A binder for this site on a bacterial DUF3237 domain-containing protein has to fit its helices against a surface of strands and loops, where aromatic and aliphatic side chains lie among charged and polar ones. The chemical problem is to cover the greasy patches while leaving polar groups either a partner or access to water.

Target sequence: MFSINRLELLSSFKGKVTELIYFGNTPVGKRFDAYFEGDLSGGVLSGKMRGVDYILSRSDGVAEISIRAAIVTHDGVNISVVIAGYHRDGEIKDTYVKMVTGNERYRWLTSAIIIGKGKSASEQLEIDYFYEA

Starting binder, a 76-residue minibinder: SAENLSEEELDKLAAELMDALQRFLFEGDSPSKLKNAYEDAVKRKGGRKNESLDLVAKQVRRTIQVIEKEEEEAAQ

Predicted complex (target, then binder):
């Protein structure tokens, strides 16, 4: 059994849904896109993030998360973001996060193990992102 | 007439309406629960402007429009 290194706070996201497109109650569940934007602060990464979550809310109470997003850091660097995971009981429980950038200061994120955990029980989206140090 | 809600009370109403939308989308709440929450929020808002509530109400209204079209087609 391999050990896991310490998780450290990468950043905390606080944002909101800016547009929602509901595709109806389909045979595989309720399908909707949630466009979002917000701020990243705390930890070692700060800036703004915006994107879209292509959500499938399954009839068993689990929602599948599929996000494409971009971060613009406080110092003007663009970072590509892809997130996959699950949402249940008002929590985002299992989120794999992939970040990619060519910028020398931030390119270490491109091979970092990053996970997210958060809440969506209010009009605010609140997610903490952690990396394996 | 509509209630004389403060800006803070309108922000709370926005959060309540968003919670209703989330329950519909994620928790399987019925279309009627969402429609009732929307109608209540619009009534209590009145003609007042509030950025948060206006945004959420727009998203909920658009969602209800899709629901109503589905219901209309199922009835045909």
């Amino acid at each position: 059994m391999f050990s896991i290194n310490r998780l450290e706070l990468l950043s905390s996201f606080k944002g909101k849904v800016t547009e929602l497109i509901y595709f109806g109650n389909t045979p595989v569940g309720k399908r909707f896109d949630a466009y979002f934007e917000g701020d990243l602060s705390g930890g070692v990464l700060s800036g703004k993030m915006r994107g879209v979550d292509y959500i499938l809310s399954r009839s068993d109470g689990v929602a599948e998360i599929s996000i494409r997003a971009a971060i613009v850091t406080h110092d003007g660097v663009n970072i590509s973001v892809v997130i996959a995971g699950y949402h249940r009981d008002g929590e985002i429980k299992d989120t794999y996060v992939k970040m990619v950038t060519g910028n020398e200061r931030y390119r270490w994120l491109t091979s970092a193990i990053i996970i997210g955990k958060g809440k969506s029980a209010s009009e605010q989206l609140e997610i903490d992102y952690f990396y394996e140090a | 007439s509509a209630e004389n809600l403060s800006e803070e009370e309108l922000d709370k109403l926005a959060a309540e309406l968003m919670d209703a939308l989330q329950r519909f989308l994620f928790e399987g709440d019925s279309p009627s629960k969402l429609k009732n929450a929307y109608e209540d929020a619009v009534k209590r808002k009145g003609g007042r402007k509030n950025e948060s509530l206006d945004l959420v109400a727009k998203q909920v209204r658009r969602t209800i429009q899709v629901i109503e079209k589905e219901e209309e087609e199922a009835a045909q």

Every structure and outcome here comes from computation, with no binding measurements behind it. Each design makes one replacement in the baseline, the best binder so far, and is compared with it.

## Leu21Ala

Binder Leu21, in helix 1, has no stable contact with the target. What happens when it shrinks to alanine?

Prediction: Predicted affinity decreases, and leucine stays. Ala21 just grazes target Leu20. Binder Met18 shifts from target Glu123 to Leu20, and binder Arg62 loses its salt bridge to target Glu19. These indirect changes suggest that the leucine holds other interface residues in position.

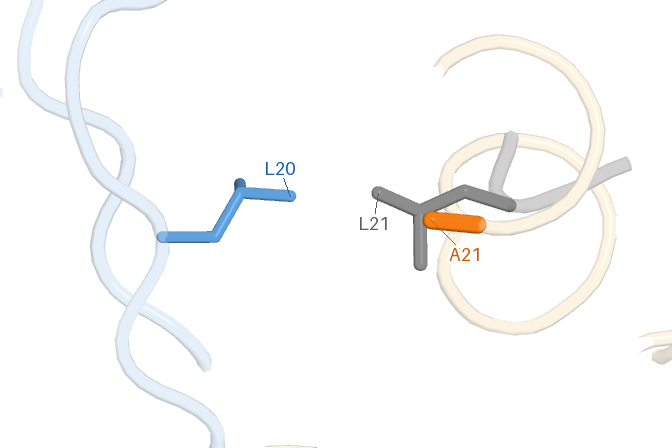
Leu21Ala near target Leu20, with the old side chain gray, the new one orange and target residues blue, as in all close-ups. Each close-up shows one of several predicted models, with close polar atoms joined by dashes; the text counts only contacts that most of the models share.

## Glu70Gly

In helix 3, binder Glu70 forms a hydrogen bond with the backbone of target Asn25. What does glycine do here?

Prediction: Predicted binding is much weaker, so the replacement is dropped. The modelled complex is too uncertain for its contacts to be read. Glycine removes the side chain and tends to loosen helices, but the cause remains open.

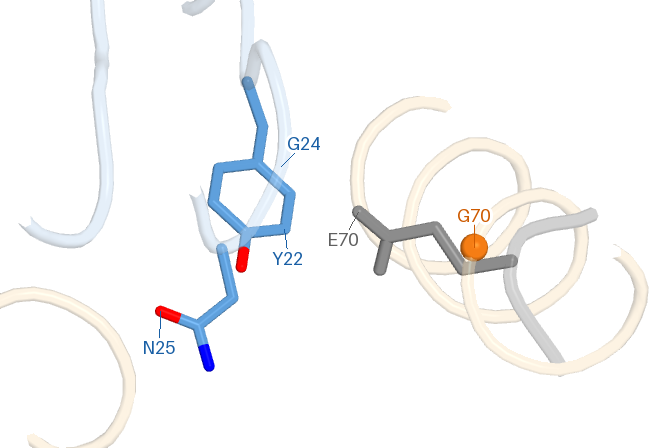
Glu70Gly with target Tyr22, Gly24 and Asn25.

## Val66Trp

Binder Val66, in helix 3, rests against target Tyr22. How does the much larger tryptophan compare?

Prediction: Predicted affinity is lower, and valine is retained. Trp66 still meets target Tyr22 and also reaches Phe23 and Gly24. The wider contact does not account for the result; perhaps the rigid ring fits awkwardly where a compact side chain sits easily.

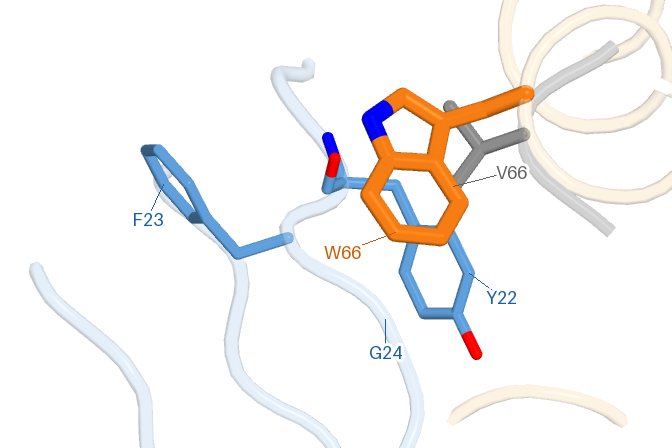
Val66Trp with target Tyr22, Phe23 and Gly24.

## Leu55Thr

Binder Leu55, in helix 3, lies against target Lys16 and Thr18. What follows from a smaller, more polar threonine?

Prediction: Predicted binding is essentially unchanged, and the baseline stands. Thr55 only brushes target Thr18, so the leucine's packing here probably contributes little.

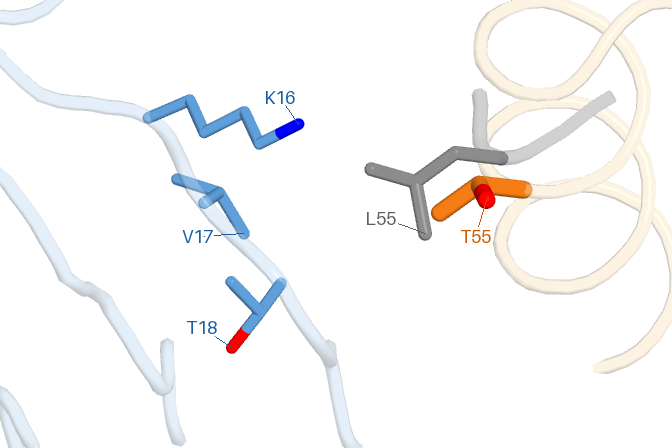
Leu55Thr with target Lys16, Val17 and Thr18.

## Arg62Asn

Binder Arg62, in helix 3, forms a salt bridge with target Glu19. What if it becomes a short, neutral asparagine?

Prediction: Predicted affinity stays about level, and arginine remains. Asn62 has no lasting target contact, while binder Asp19 gains a hydrogen bond to target Ser122. Either that compensates, or the salt bridge is worth little, as is common for ion pairs exposed to water.

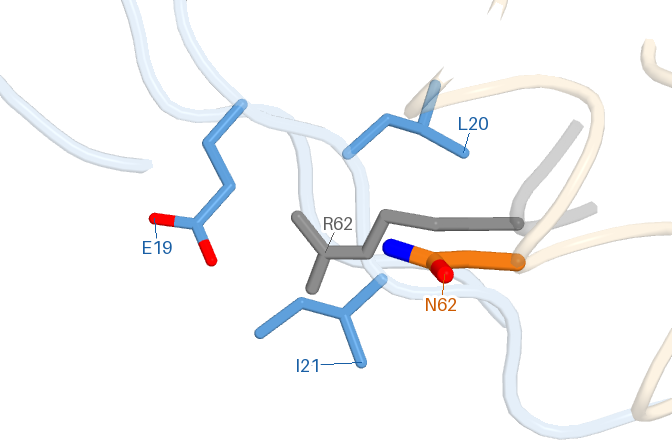
Arg62Asn with target Glu19, Leu20 and Ile21.

## Gln22Lys

From helix 1, binder Gln22 makes only glancing contact with target Ser120 and Ser122. How does lysine fare?

Prediction: Predicted affinity increases, and Gln22Lys joins the baseline. Lys22 hydrogen-bonds to target Ser120 and to the backbone of Ser122, and lies against the latter residue. Its longer, flexible chain probably brings a charged donor to oxygens that glutamine hardly reaches.

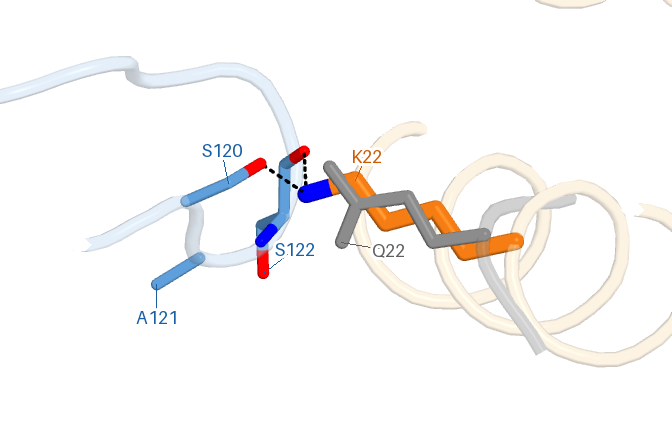
Gln22Lys with target Ser120, Ala121 and Ser122.

## Gln59Met

Binder Gln59, in helix 3, sits against target Glu19 and hydrogen-bonds to the backbone of Leu20. What is the effect of a nonpolar methionine?

Prediction: Predicted binding is stronger, and Gln59Met is carried forward. Met59 gives up the hydrogen bond but nestles against target Val17, Glu19 and Leu20. Binder Lys22 also gains a hydrogen bond to the backbone of target Ser120. Covering the carbon-rich strand surface seems to be worth more than the amide's polar contact.

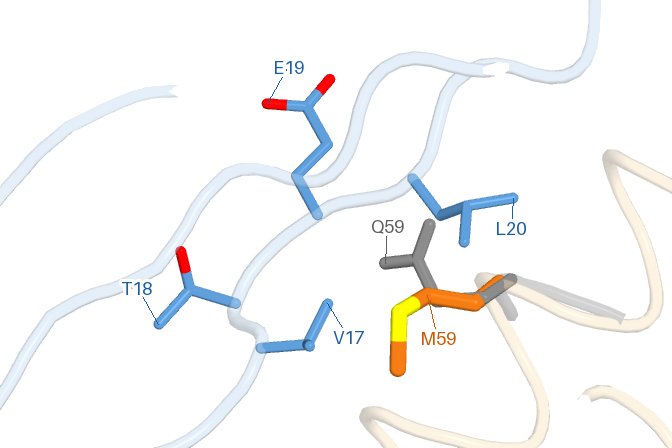
Gln59Met with target Val17, Thr18, Glu19 and Leu20.

## Glu27Gly

Binder Glu27, in helix 1, makes no consistent target contact. Does a change to glycine matter?

Prediction: Predicted binding hardly moves, and glutamate stays. Gly27 skims target Lys30, and binder Glu70 settles against target Gly24. The side chain at position 27 appears dispensable.

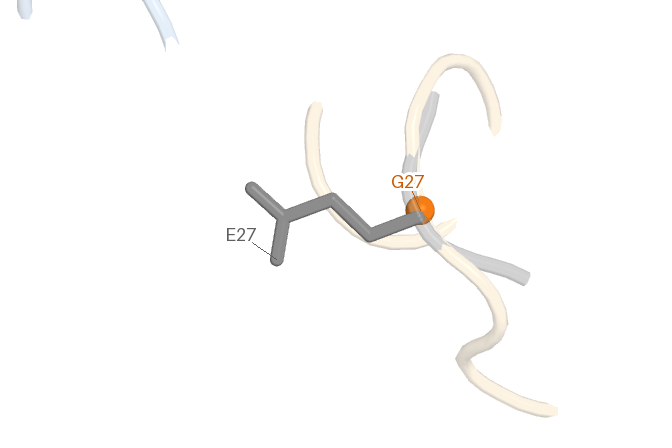
Glu27Gly, with no target residue close enough to be drawn.

## Gln65Ala

Binder Gln65, in helix 3, has no regular partner on the target. What does trimming it to alanine do?

Prediction: Predicted affinity is about the same, so the baseline holds. Ala65 also stays clear of the target and suits a helix, which likely explains the indifference.

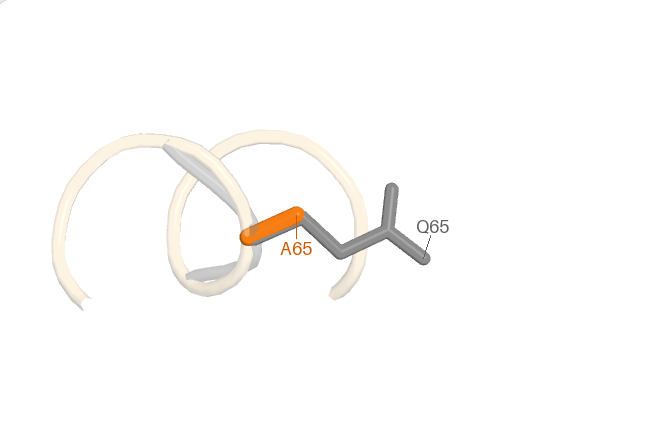
Gln65Ala, with no target residue near enough to appear.

## Ala15Arg

Binder Ala15, in helix 1, lightly touches target Ser122 and Glu123. What happens with a long, positive arginine?

Prediction: Predicted binding is effectively unchanged, and alanine is kept. Arg15 lies against both loop residues but forms no salt bridge, while binder Lys22 loses its hydrogen bond to the backbone of target Ser120. The gain and loss may cancel.

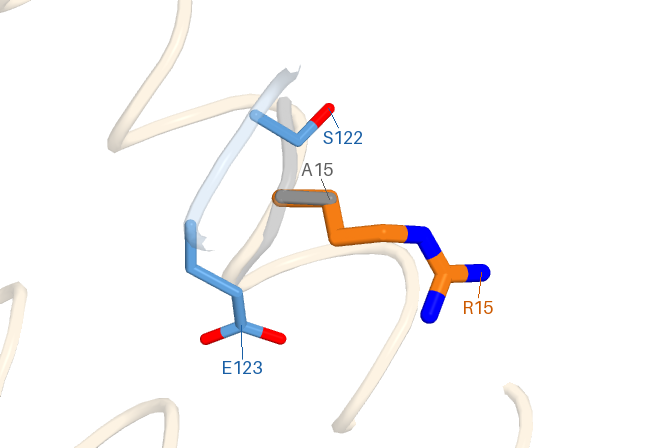
Ala15Arg with target Ser122 and Glu123.

## Glu70Asp

Binder Glu70 still hydrogen-bonds to the backbone of target Asn25. How does aspartate, one carbon shorter, compare?

Prediction: Predicted affinity holds roughly steady, and glutamate remains. Asp70 loses that bond and only grazes target Gly24, while the backbone of binder Ala15 gains a hydrogen bond to target Glu123. The bond to Asn25 thus looks nonessential, and the earlier glycine result may owe more to helix flexibility or the loss of the whole acidic side chain.

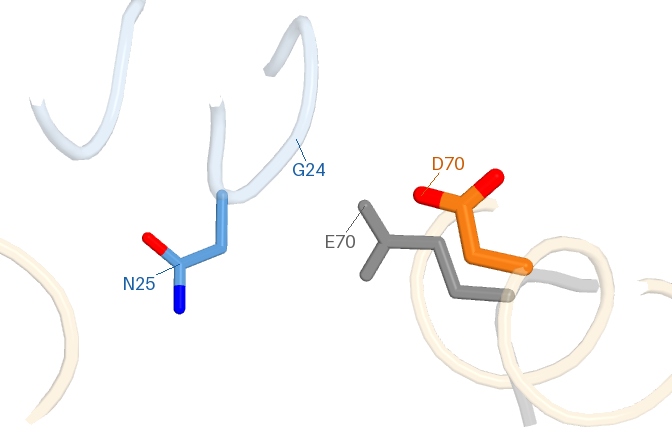
Glu70Asp with target Gly24 and Asn25.

## Ile67Met

Binder Ile67, in helix 3, is at the fringe of target Tyr22. What does an unbranched methionine change?

Prediction: There is little change in predicted binding, and isoleucine stays. Met67 touches the tyrosine just as faintly, so the two nonpolar side chains appear interchangeable here.

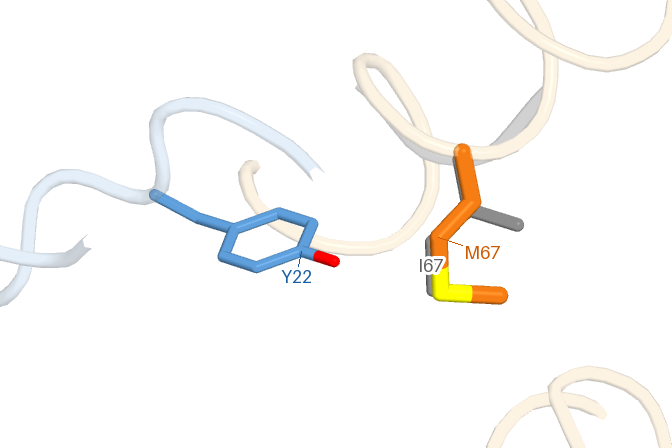
Ile67Met beside target Tyr22.

## Met59Phe

Binder Met59 lies on target Val17, Glu19 and Leu20. How does an aromatic ring do in its place?

Prediction: Predicted affinity is comparable, and methionine is retained. Phe59 meets the same residues and adds target Thr18. The patch seems to accept either nonpolar shape without rewarding extra bulk.

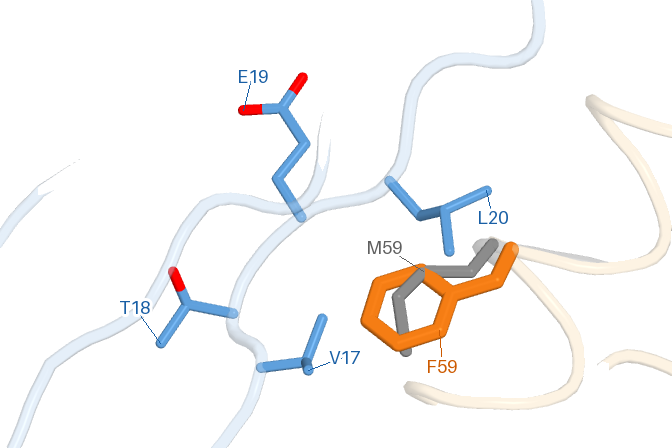
Met59Phe with target Val17, Thr18, Glu19 and Leu20.

## Ala14Gly

Binder Ala14, in helix 1, scarcely reaches target Glu123. What comes of removing its methyl group?

Prediction: Predicted binding remains much the same, as does the contact, and the baseline stands. The methyl group probably adds little, and the helix seems to tolerate glycine at this spot.

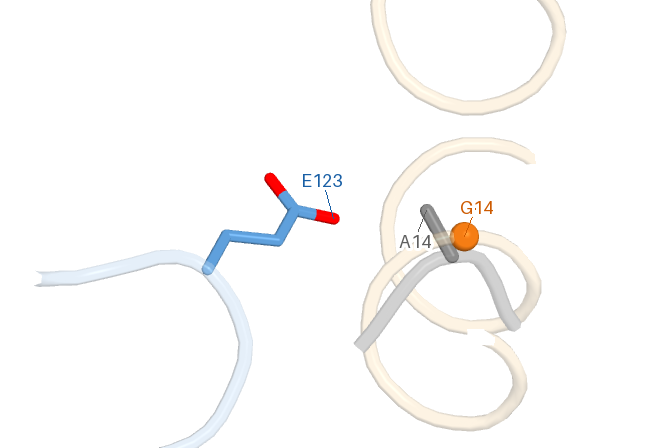
Ala14Gly beside target Glu123.

## Ser52Thr

Binder Ser52, in helix 3, has marginal contact with target Glu123. What does threonine's extra methyl group do?

Prediction: Predicted affinity is virtually unchanged, and the replacement is not adopted. Thr52 makes the same faint contact, presumably because it reaches no farther than serine.

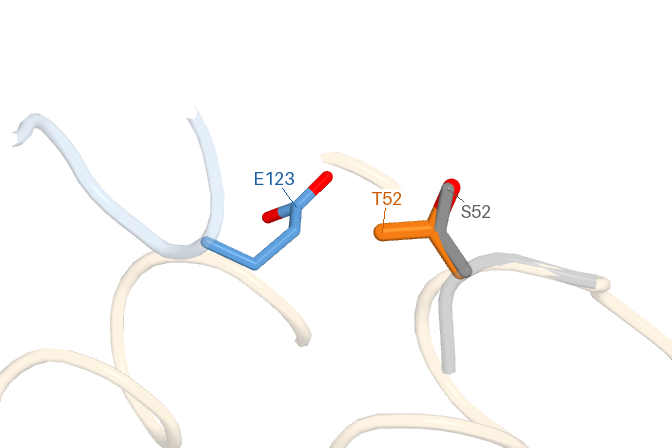
Ser52Thr beside target Glu123.

## Ser52Arg

With binder Ser52 still only brushing target Glu123, what happens when it becomes arginine?

Prediction: Predicted affinity rises, and Ser52Arg enters the baseline. Arg52 lies along target Glu123 and forms a salt bridge with it, although binder Lys22 loses its hydrogen bond to the backbone of target Ser120. Length and positive charge, both missing from threonine, probably matter together. Placement seems to count too, since arginine at binder position 15 reaches the same glutamate without pairing with it.

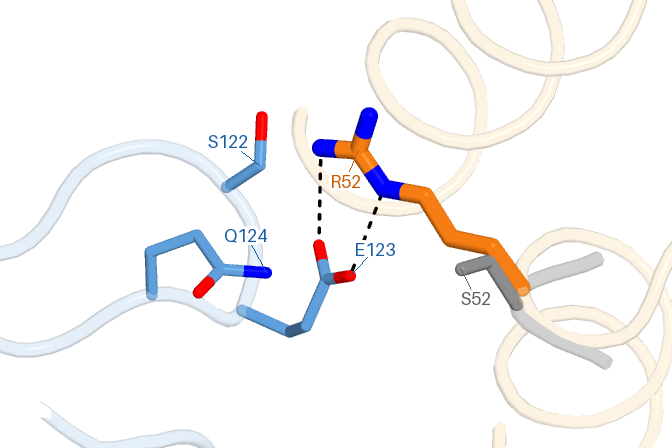
Ser52Arg with target Ser122, Glu123 and Gln124.

## Met59Phe alongside Arg52

In the baseline containing Arg52, binder Met59 rests on target Glu19 and Leu20. How does phenylalanine fare in this setting?

Prediction: Predicted binding is again about the same, and methionine stays. Phe59 spans target Val17, Thr18, Glu19 and Leu20, but binder Leu55 loses its contact with Thr18. The ring may simply take over surface from its neighbor.

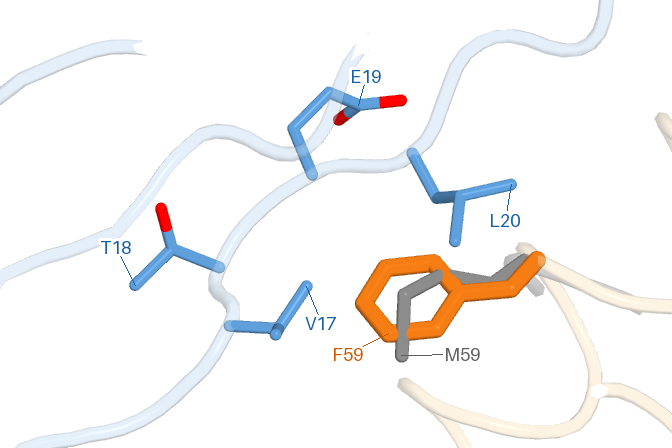
Met59Phe in the Arg52 background, with target Val17, Thr18, Glu19 and Leu20.

## Leu25Asp

Binder Leu25, in helix 1, sits among target Leu20, Tyr22 and Phe32, and its backbone hydrogen-bonds to target Ser57. What does a negatively charged aspartate do here?

Prediction: Predicted affinity falls sharply, and leucine is kept. Asp25 retains the backbone bond and the contact with target Phe32, and adds a side-chain hydrogen bond to Ser57. However, it no longer meets target Leu20 or Tyr22, and binder Phe26 comes away from target Phe32. The new bond probably cannot repay the lost packing and the cost of stripping water from a carboxylate in greasy surroundings.

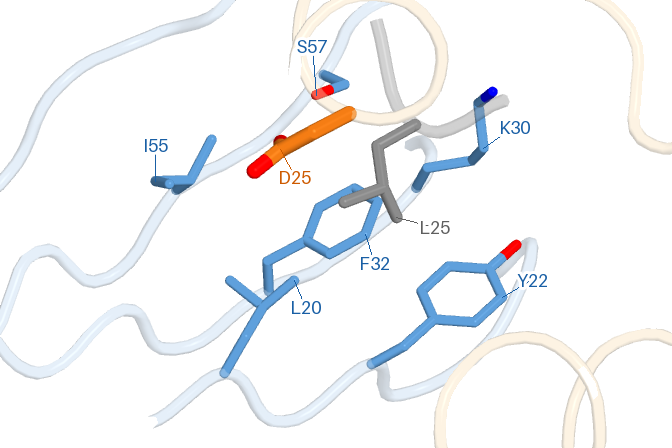
Leu25Asp with target Leu20, Tyr22, Lys30, Phe32, Ile55 and Ser57.

## What the target asks of a binder

The best design overall is Gln22Lys/Ser52Arg/Gln59Met. Its predicted binding is much stronger than that of the starting binder, and its interface is modelled with confidence.

Final sequence: SAENLSEEELDKLAAELMDALKRFLFEGDSPSKLKNAYEDAVKRKGGRKNERLDLVAKMVRRTIQVIEKEEEEAAQ

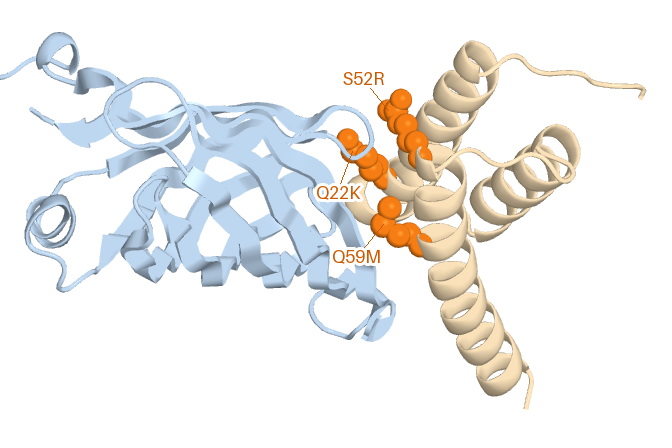
The whole final complex, with the target pale blue, the binder pale orange and the side chains that differ from the start as orange spheres.

The predictions favor a nonpolar center, with leucine at binder position 25 against target Leu20, Tyr22 and Phe32. Beside it, binder Phe24 meets target Tyr22 and Lys30, and binder Phe26 meets target Phe32, Ala63 and His87, though neither phenylalanine is tested by replacement. In helix 3, they favor methionine or phenylalanine at position 59 over target Glu19 and Leu20, and a compact valine at position 66 on target Tyr22.

Around the target's Ser120 to Glu123 stretch, the predictions favor long, positive side chains placed where they can bond: lysine at binder position 22 for the serines, and arginine at 52 for the glutamate. Binder Leu21 is worth keeping for its apparent supporting role, and either glutamate or aspartate serves at 70. Binder positions 14, 15, 27, 55, 62, 65 and 67 tolerate the replacements tried.

The predictions argue against aspartate at binder position 25, glycine at 70, tryptophan at 66 and alanine at 21. Extra contact alone does not raise predicted affinity; the side chain also needs a shape and chemistry that suit the surface it meets.